Side-chain edits in a minibinder against a peptidase S24/S26A/S26B/S26C domain

The target was a peptidase S24/S26A/S26B/S26C domain-containing protein from an Actinomycetota bacterium.

Target sequence: MYQGWLGQGWLGHNGVVWWRPNTWGIAKVEGLSMVPTLAPRDKILVHYGAHWGVGDIVLVSQGLRTDVKRVTQVTGQEVWVEGDNALVSIDSRQYGSIAIEQVVAKAIVRLPNLRWKFGSRTKQ

Starting minibinder, 66 residues: MSQEEEDARVKRLAAEHPEAAIDFFASLYPEQPPPDPDEPGSVWVYGRTTAENALRRIDAKIAARQ

In silico complex, binder last:
């Protein structure tokens, strides 16, 4: 258990940044780095402040963008992340480990891409 | 209700009613800049809220669809 976001406040940045605990969101996948696990246009429910570890899919803050990657290694306060599609993913294999604080959310579940017409889950 | 129970309900409600959940979260102000479609890992983050608000608002979306 590498991420215990025990602080309950979000106070800002620069050494006083805390996670906004127990908030939820949806992210839409835009790229191919997590194929075949996640495809473009997939929507994932994400939980900010959830505990995560090796093997989990997470959102990674890269400043002005947010990426989705898998945690493959954690060493101290450093995290190694990789996209499941090694052919296209730009991740720790290129830029090295990231700071643990850059992992902002855990992917909880991929939401079904359902189109309803007749009360069944699968109509397209 | 405990935090763990609340979290489990959010997960279940969103998985069982994905269109209502997506519709609710899409109504929130995005907290990140638009994604860069040329970046392989980029995602669009719709917005975020507490479990309590998500449960209430998604339930309302489900009821409105009936």
């Amino acid at each position: 258990m590498y991420q215990g976001w025990l602080g309950q406040g979000w106070l800002g940045h620069n050494g006083v940044v805390w996670w906004r605990p127990n908030t939820w969101g949806i992210a839409k996948v835009e790229g191919l780095s997590m194929v075949p696990t996640l495809a473009p246009r997939d929507k994932i429910l994400v939980h900010y402040g959830a505990h995560w570890g090796v093997g989990d899919i997470v959102l990674v803050s890269q400043g002005l963008r947010t990426d989705v990657k898998r945690v493959t290694q954690v060493t101290g306060q450093e995290v190694w992340v990789e996209g499941d599609n090694a052919l296209v993913s730009i991740d720790s294999r290129q830029y090295g480990s990231i700071a643990i604080e850059q992992v902002v959310a855990k992917a909880i579940v991929r939401l079904p891409n359902l189109r309803w017409k007749f009360g069944s889950r699968t109509k397209q | 209700m405990s935090q763990e129970e609340e979290d489990a309900r959010v997960k279940r409600l969103a998985a069982e009613h994905p269109e209502a959940a997506i519709d609710f979260f899409a109504s929130l102000y995005p907290e990140q800049p638009p994604p860069d479609p040329d970046e392989p890992g980029s995602v669009w983050v719709y917005g975020r809220t507490t479990a309590e608000n998500a449960l209430r608002r998604i339930d309302a979306k489900i009821a409105a669809r009936q």

All structures and binding effects described here were computed, and remain estimates until tested by experiment.

1. The first variant carried A14F, in helix 1 of the binder, where the alanine rested against target L45. The calculation strongly disfavored it relative to the starting design, which remained the incumbent. The phenylalanine reached target I26 and L111 as well as L45, but binder I22 lost its hold on target K43 and L111, and binder Q3 gained contacts with target A50 and H51. The ring probably made room for itself by displacing the helices.

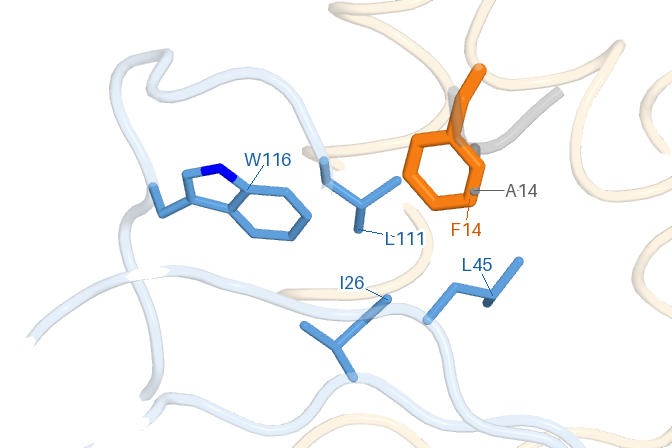
The A14F site with target I26, L45, L111 and W116, showing the old side chain in gray, the new one in orange and target residues in blue. In every panel, a dashed line is a polar contact in that particular model; the text counts only contacts that most of the models share.

2. R48Y replaced a binder loop arginine that packed against target Y48 and lay near the like charge of target R20. This variant scored below the incumbent. The tyrosine touched target T23 and Y48, while binder V45 parted from target T66. Any benefit from removing the repulsion was apparently outweighed, perhaps because a rigid ring fitted less easily than a flexible chain.

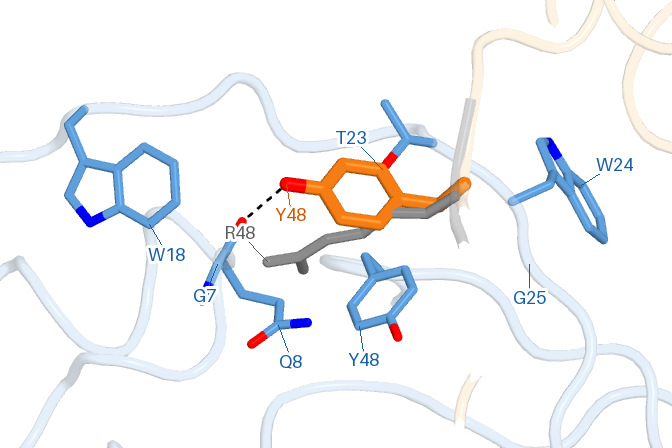
The R48Y edit among target residues including W18, T23, W24 and Y48.

3. V43T altered the binder's strand, where the valine packed against target A27, K28, V29, T66 and V68 and formed a backbone hydrogen bond with T66. The edit was predicted to destabilize the complex. The backbone bond survived, but the packing did not. Threonine resembles valine in shape, so its hydroxyl was probably a poor substitute for a methyl group in this largely nonpolar site.

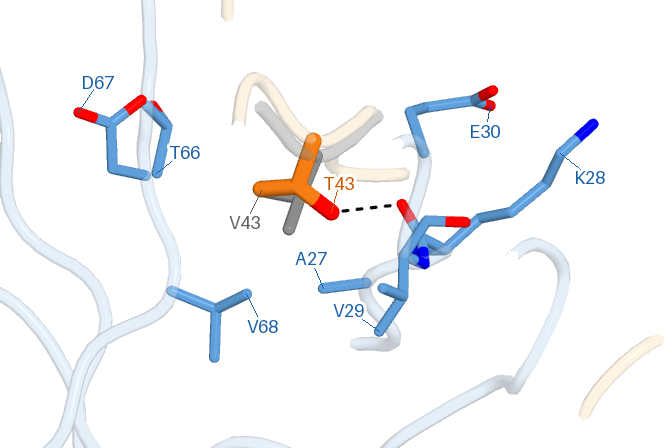
The V43T edit beside target A27, K28, V29, T66 and V68.

4. In P33R, a binder loop proline lying against target L64 became arginine. The calculation was essentially indifferent, and the incumbent was retained. Arginine also packed against L64, suggesting that this contact did not depend on the proline ring.

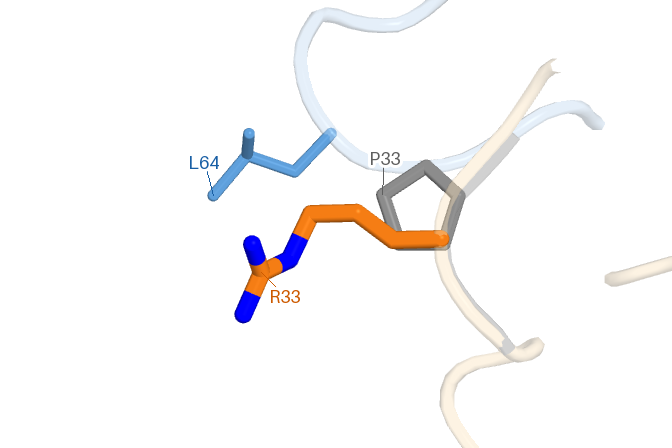
The P33R edit next to target L64.

5. Binder T49, a loop residue whose backbone hydrogen-bonded to target W24, was the site of T49V. The variant was disfavored by the calculation. That bond persisted, and binder P18 and F25 gained contacts with target L111 and L45, respectively, so the contacts did not explain the decline. The threonine hydroxyl may have helped to shape the binder's own loop.

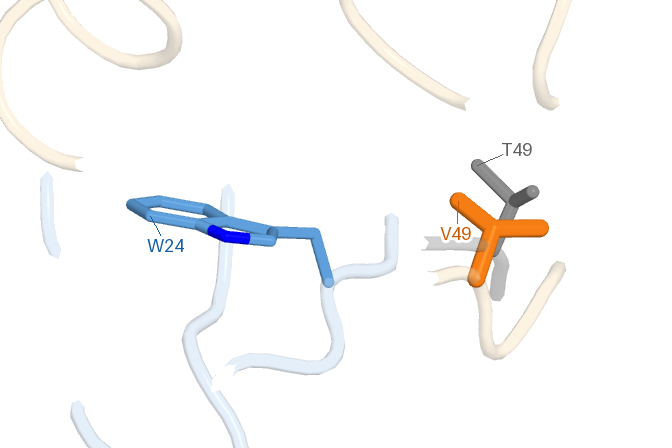
The T49V edit next to target W24.

6. A21E introduced a charge into binder helix 2, at an alanine that only grazed target I26. It scored far below the incumbent, and no reliable bound arrangement emerged. A likely cause was that a longer side chain, and a charged one, was hard to accommodate beside a nonpolar part of the target.

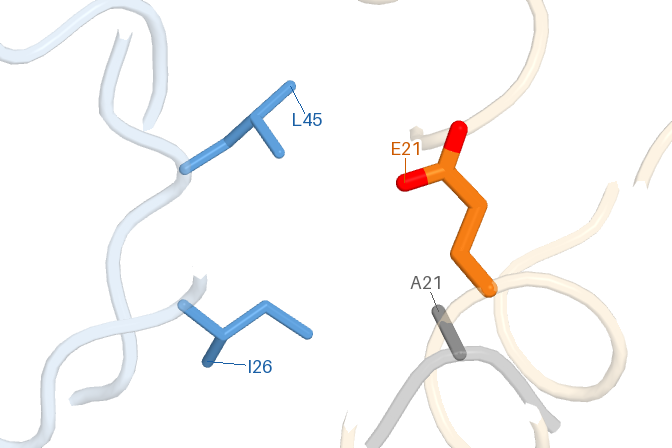
The A21E edit with target I26 and L45.

7. F25L shortened a helix 2 side chain of the binder that lay across target W24, G25 and I26. The edit was strongly disfavored, and the calculation could not place the binder with confidence. Since leucine is also hydrophobic, the size and flat face of the ring probably mattered. Glycine has no side chain, so G25 may have offered a shallow surface well suited to an aromatic group.

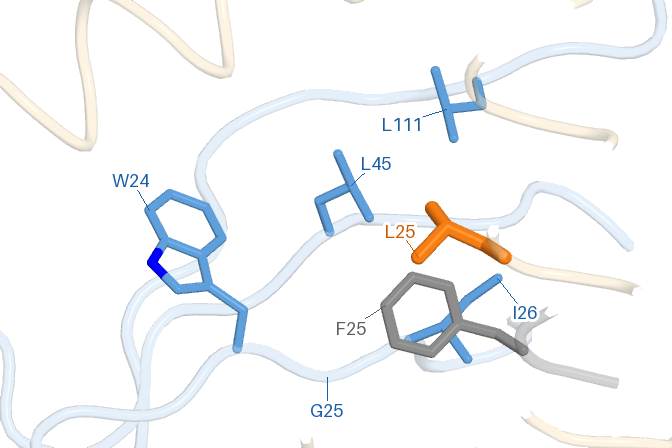
The F25L edit with target W24, G25, I26, L45 and L111.

8. F25N put a small polar amide in place of the same ring over target W24, G25 and I26. This variant fell far below the incumbent, again without a dependable model of the complex. Asparagine offered neither the breadth nor the hydrophobicity of phenylalanine, and the two edits together pointed to a need for the ring.

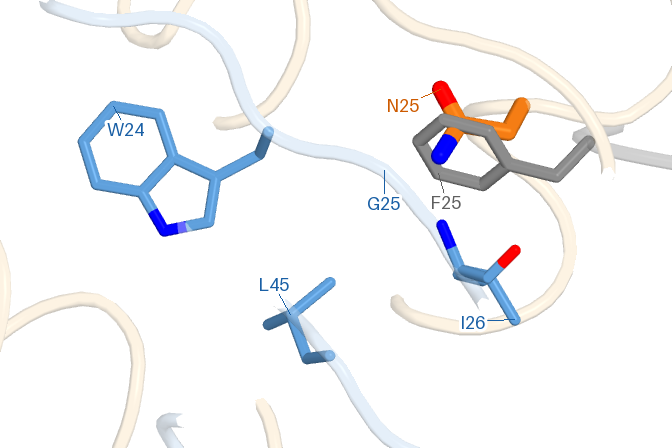
The F25N edit with target W24, G25, I26 and L45.

9. A21L placed a larger hydrophobic residue at the binder alanine that had marginal contact with target I26. Destabilization of the complex was predicted. Leucine packed against target L45 and L111, and binder E6 gained a hydrogen bond to target N22, but binder A14 lost L45. Bulk here seemed to compete with existing packing, although it cost less than the charged glutamate had.

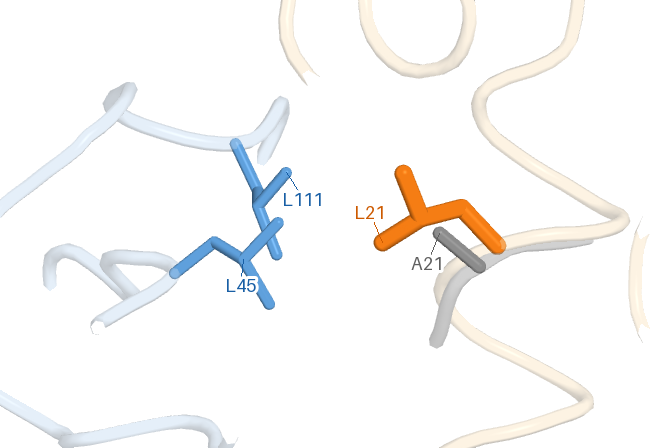
The A21L edit with target L45 and L111, the old binder superimposed on the new pose.

10. T49G removed the side chain from the binder residue whose backbone bonded to target W24. The calculation disfavored it heavily and gave no trustworthy binding geometry. Glycine can make the same backbone bond, but probably left the loop too flexible to present it. Taken with T49V, this suggested that both the branched shape and the hydroxyl of threonine contributed.

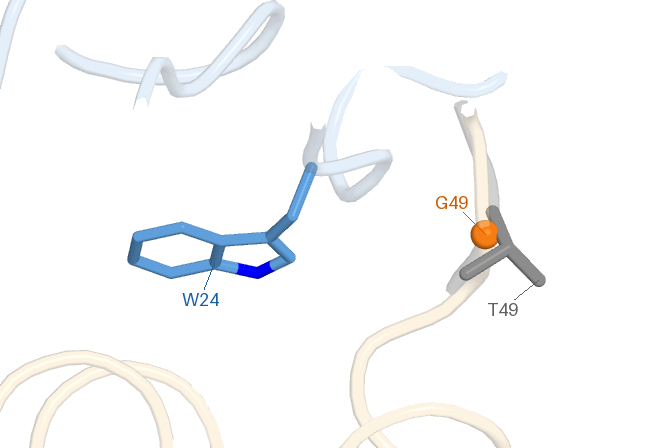
The T49G edit next to target W24.

11. V43G stripped the binder strand of the side chain that contacted target A27, K28, V29, T66 and V68. The variant scored far below the incumbent, with the binder's placement left uncertain. Glycine would leave the nonpolar site empty and is also a poor strand former, which may explain why it fared worse than threonine.

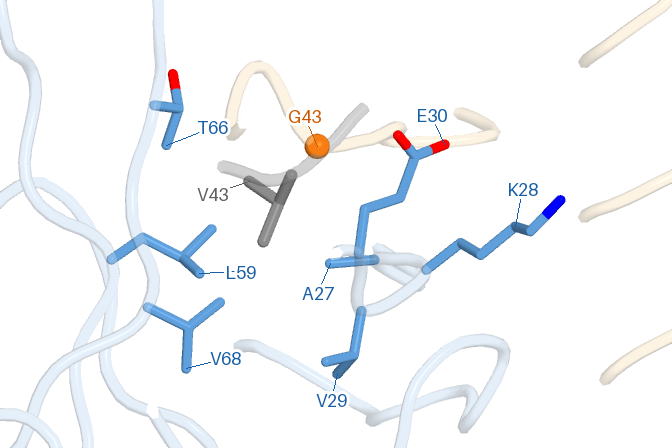
The V43G edit among target residues including A27, V29, L59, T66 and V68.

12. S42D changed the loop residue just before the binder's strand, a serine that made a backbone hydrogen bond with target E30. The edit was predicted to stabilize the complex, and this variant became the incumbent. The aspartate kept that bond and added backbone bonds with target G31 and T66. It also hydrogen-bonded to target S33 and the V68 backbone, bonded through its own backbone to D67, packed against D67 and V68, and formed a salt bridge with K69. Nearby, binder V43 reached target L59. A short carboxylate appeared well matched to this cluster of hydrogen-bond donors and positive charge, enough to offset the like charge of D67.

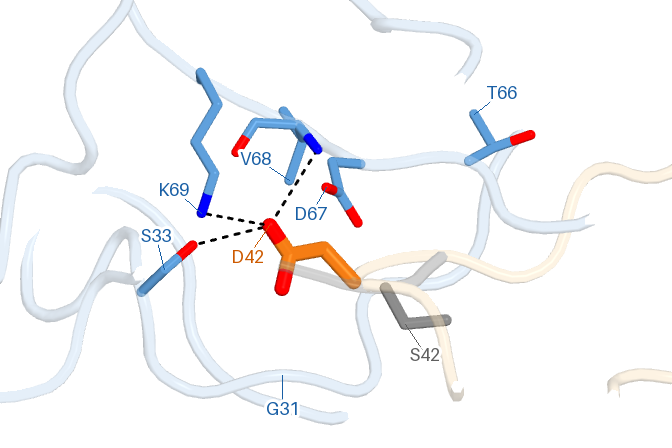
The S42D edit with target G31, S33, T66, D67, V68 and K69.

13. K11V was made on the S42D background, at a helix 1 lysine that leaned on target I108. It was favored by the calculation, and the new incumbent carried K11V/S42D. Valine packed against target W24 and L45 as well as I108, while binder D7 gained a hydrogen bond to W24 and binder V43 packed against target V29. A compact hydrophobic side chain probably suited this nonpolar patch better than a long, charged one.

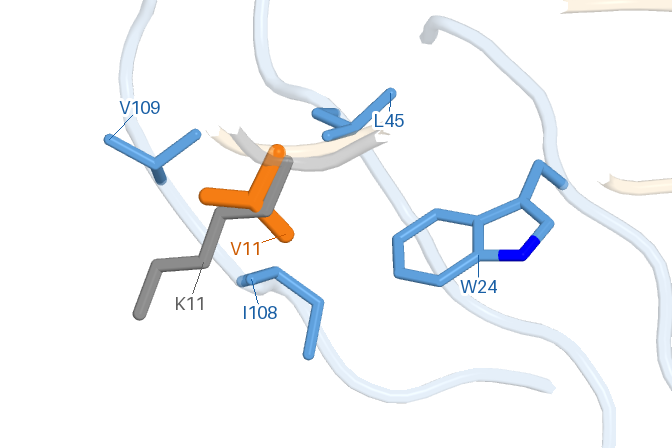
The K11V edit with target W24, L45, I108 and V109.

14. D38P concerned a binder loop aspartate with no persistent target contact. A large destabilization was predicted relative to K11V/S42D. The proline also made no lasting contact, and although binder Y46 gained target K43, helix 1 loosened: D7 lost its bond to target W24, and V10 and V11 lost target L45. Proline may have constrained the loop in a way that shifted the whole binder, but the link to these distant losses was unclear.

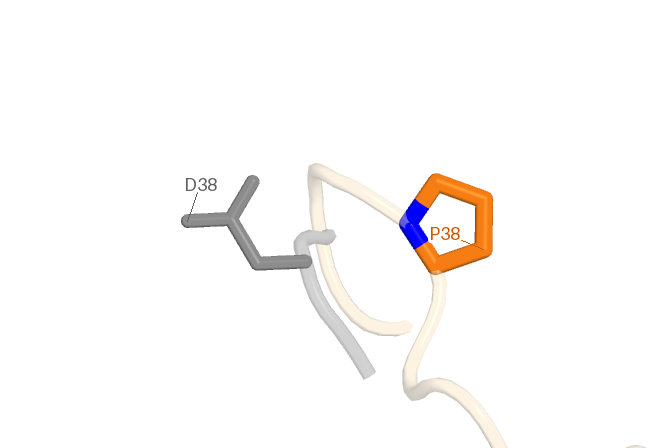
The D38P edit, with the old binder superimposed on the new pose and no target residue near enough to appear.

15. W44F reduced an aromatic residue in the binder's strand, whose backbone hydrogen-bonded to target K28. The variant scored about level with the incumbent and was not carried forward. Phenylalanine preserved the bond and added packing against target E30. The position seemed to act mainly through its backbone, with either ring acceptable.

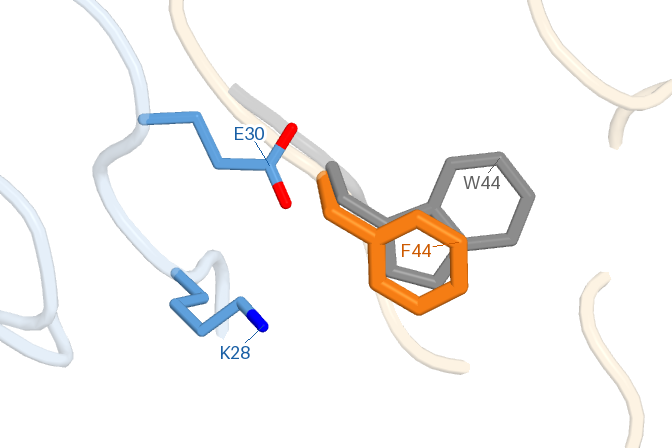
The W44F edit with target K28 and E30.

16. A21Y brought an aromatic ring to the helix 2 alanine at the fringe of target I26. The calculation disfavored this edit. Tyrosine likewise only brushed I26, so its extra bulk bought no new packing. With glutamate and leucine also below alanine, the position appeared best served by a small residue.

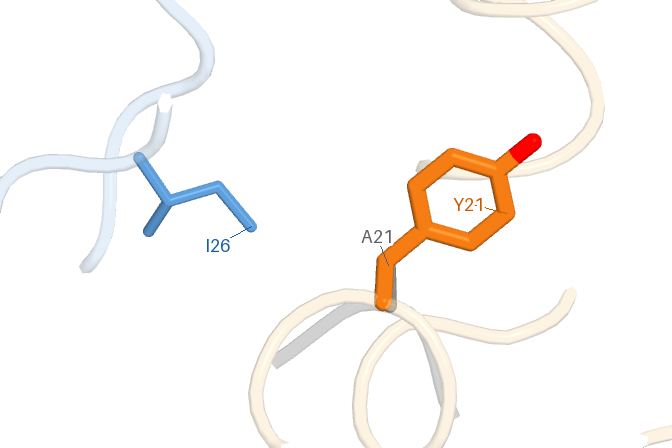
The A21Y edit next to target I26.

17. A51E lengthened a residue in binder helix 3 that made only glancing contact with target W24. It scored far below the incumbent. Glutamate packed against W24, but binder D7 lost its hydrogen bond to that tryptophan, and binder V10 and V11 lost target L45 and I108, respectively. The larger, charged side chain probably crowded W24 and disturbed the seating of helix 1.

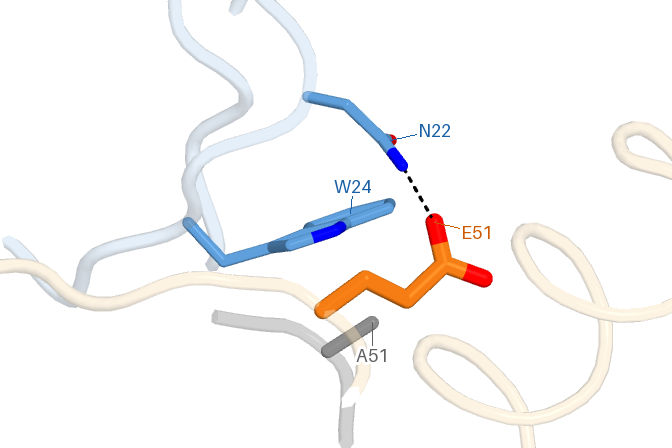
The A51E edit with target N22 and W24.

18. A14Y substituted tyrosine for the helix 1 alanine that sat against target L45. The edit was predicted to destabilize the complex severely, leaving the incumbent in place. Tyrosine lay against target L111 and P112 instead, binder V11 lost target W24, L45 and I108, and binder Q3 gained target H47, A50 and H51. As with phenylalanine, a ring here seemed to lever the helix out of position.

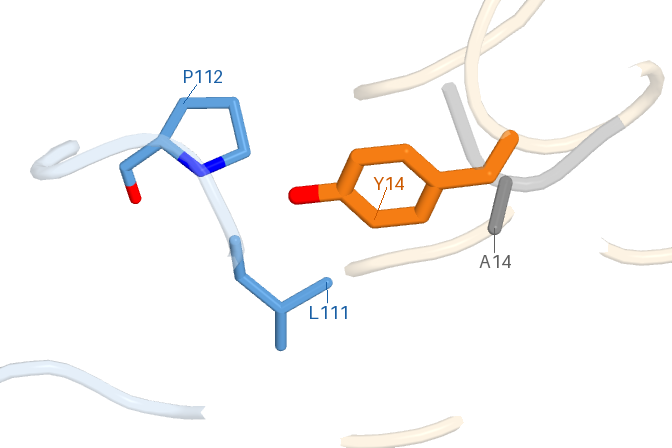
The A14Y edit with target L111 and P112, the old binder superimposed on the new pose.

The best design overall was K11V/S42D, which scored far above the starting minibinder and had a confidently predicted interface.

Final sequence: MSQEEEDARVVRLAAEHPEAAIDFFASLYPEQPPPDPDEPGDVWVYGRTTAENALRRIDAKIAARQ

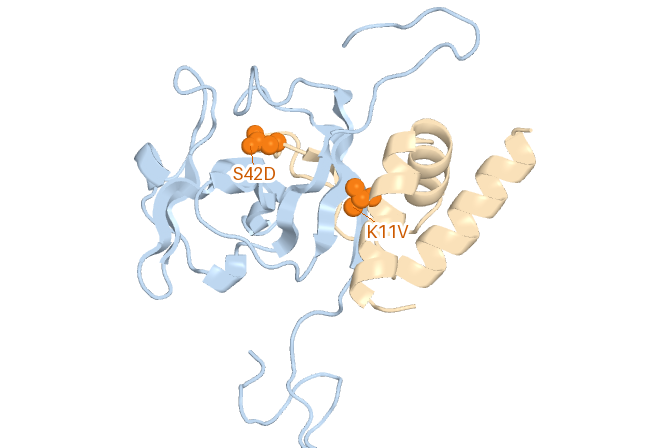
The final complex, with the target in pale blue, the binder in pale orange and the side chains changed by K11V/S42D as orange spheres.

The predictions favored a binder that paired its backbone with the target's exposed strand, through W44 to target K28, Y46 to target I26 and T49 to target W24. Along this segment they favored nonpolar valine at binder position 43, packed among target A27, V29, L59, T66 and V68, and threonine at 49. Just before it, aspartate at 42 was preferred for the polar site around target S33 and K69. Salt bridges from binder E19 to target K117 and binder E39 to target R65 were also modelled, but were not tested by edits.

On the target's hydrophobic face, the predictions favored phenylalanine at binder position 25 over target W24, G25 and I26, and valine at 11 against target W24, L45 and I108. They preferred alanine at binder positions 14, 21 and 51, where larger residues often gained contacts at the expense of their neighbors. They also weighed against glycine at 43 or 49, proline at 38 and tyrosine at 48, while tolerating arginine at 33 and phenylalanine at 44. Overall, they favored matching each side chain to the space and polarity of its site, and avoiding bulk or charge where the helices already lay close to the target.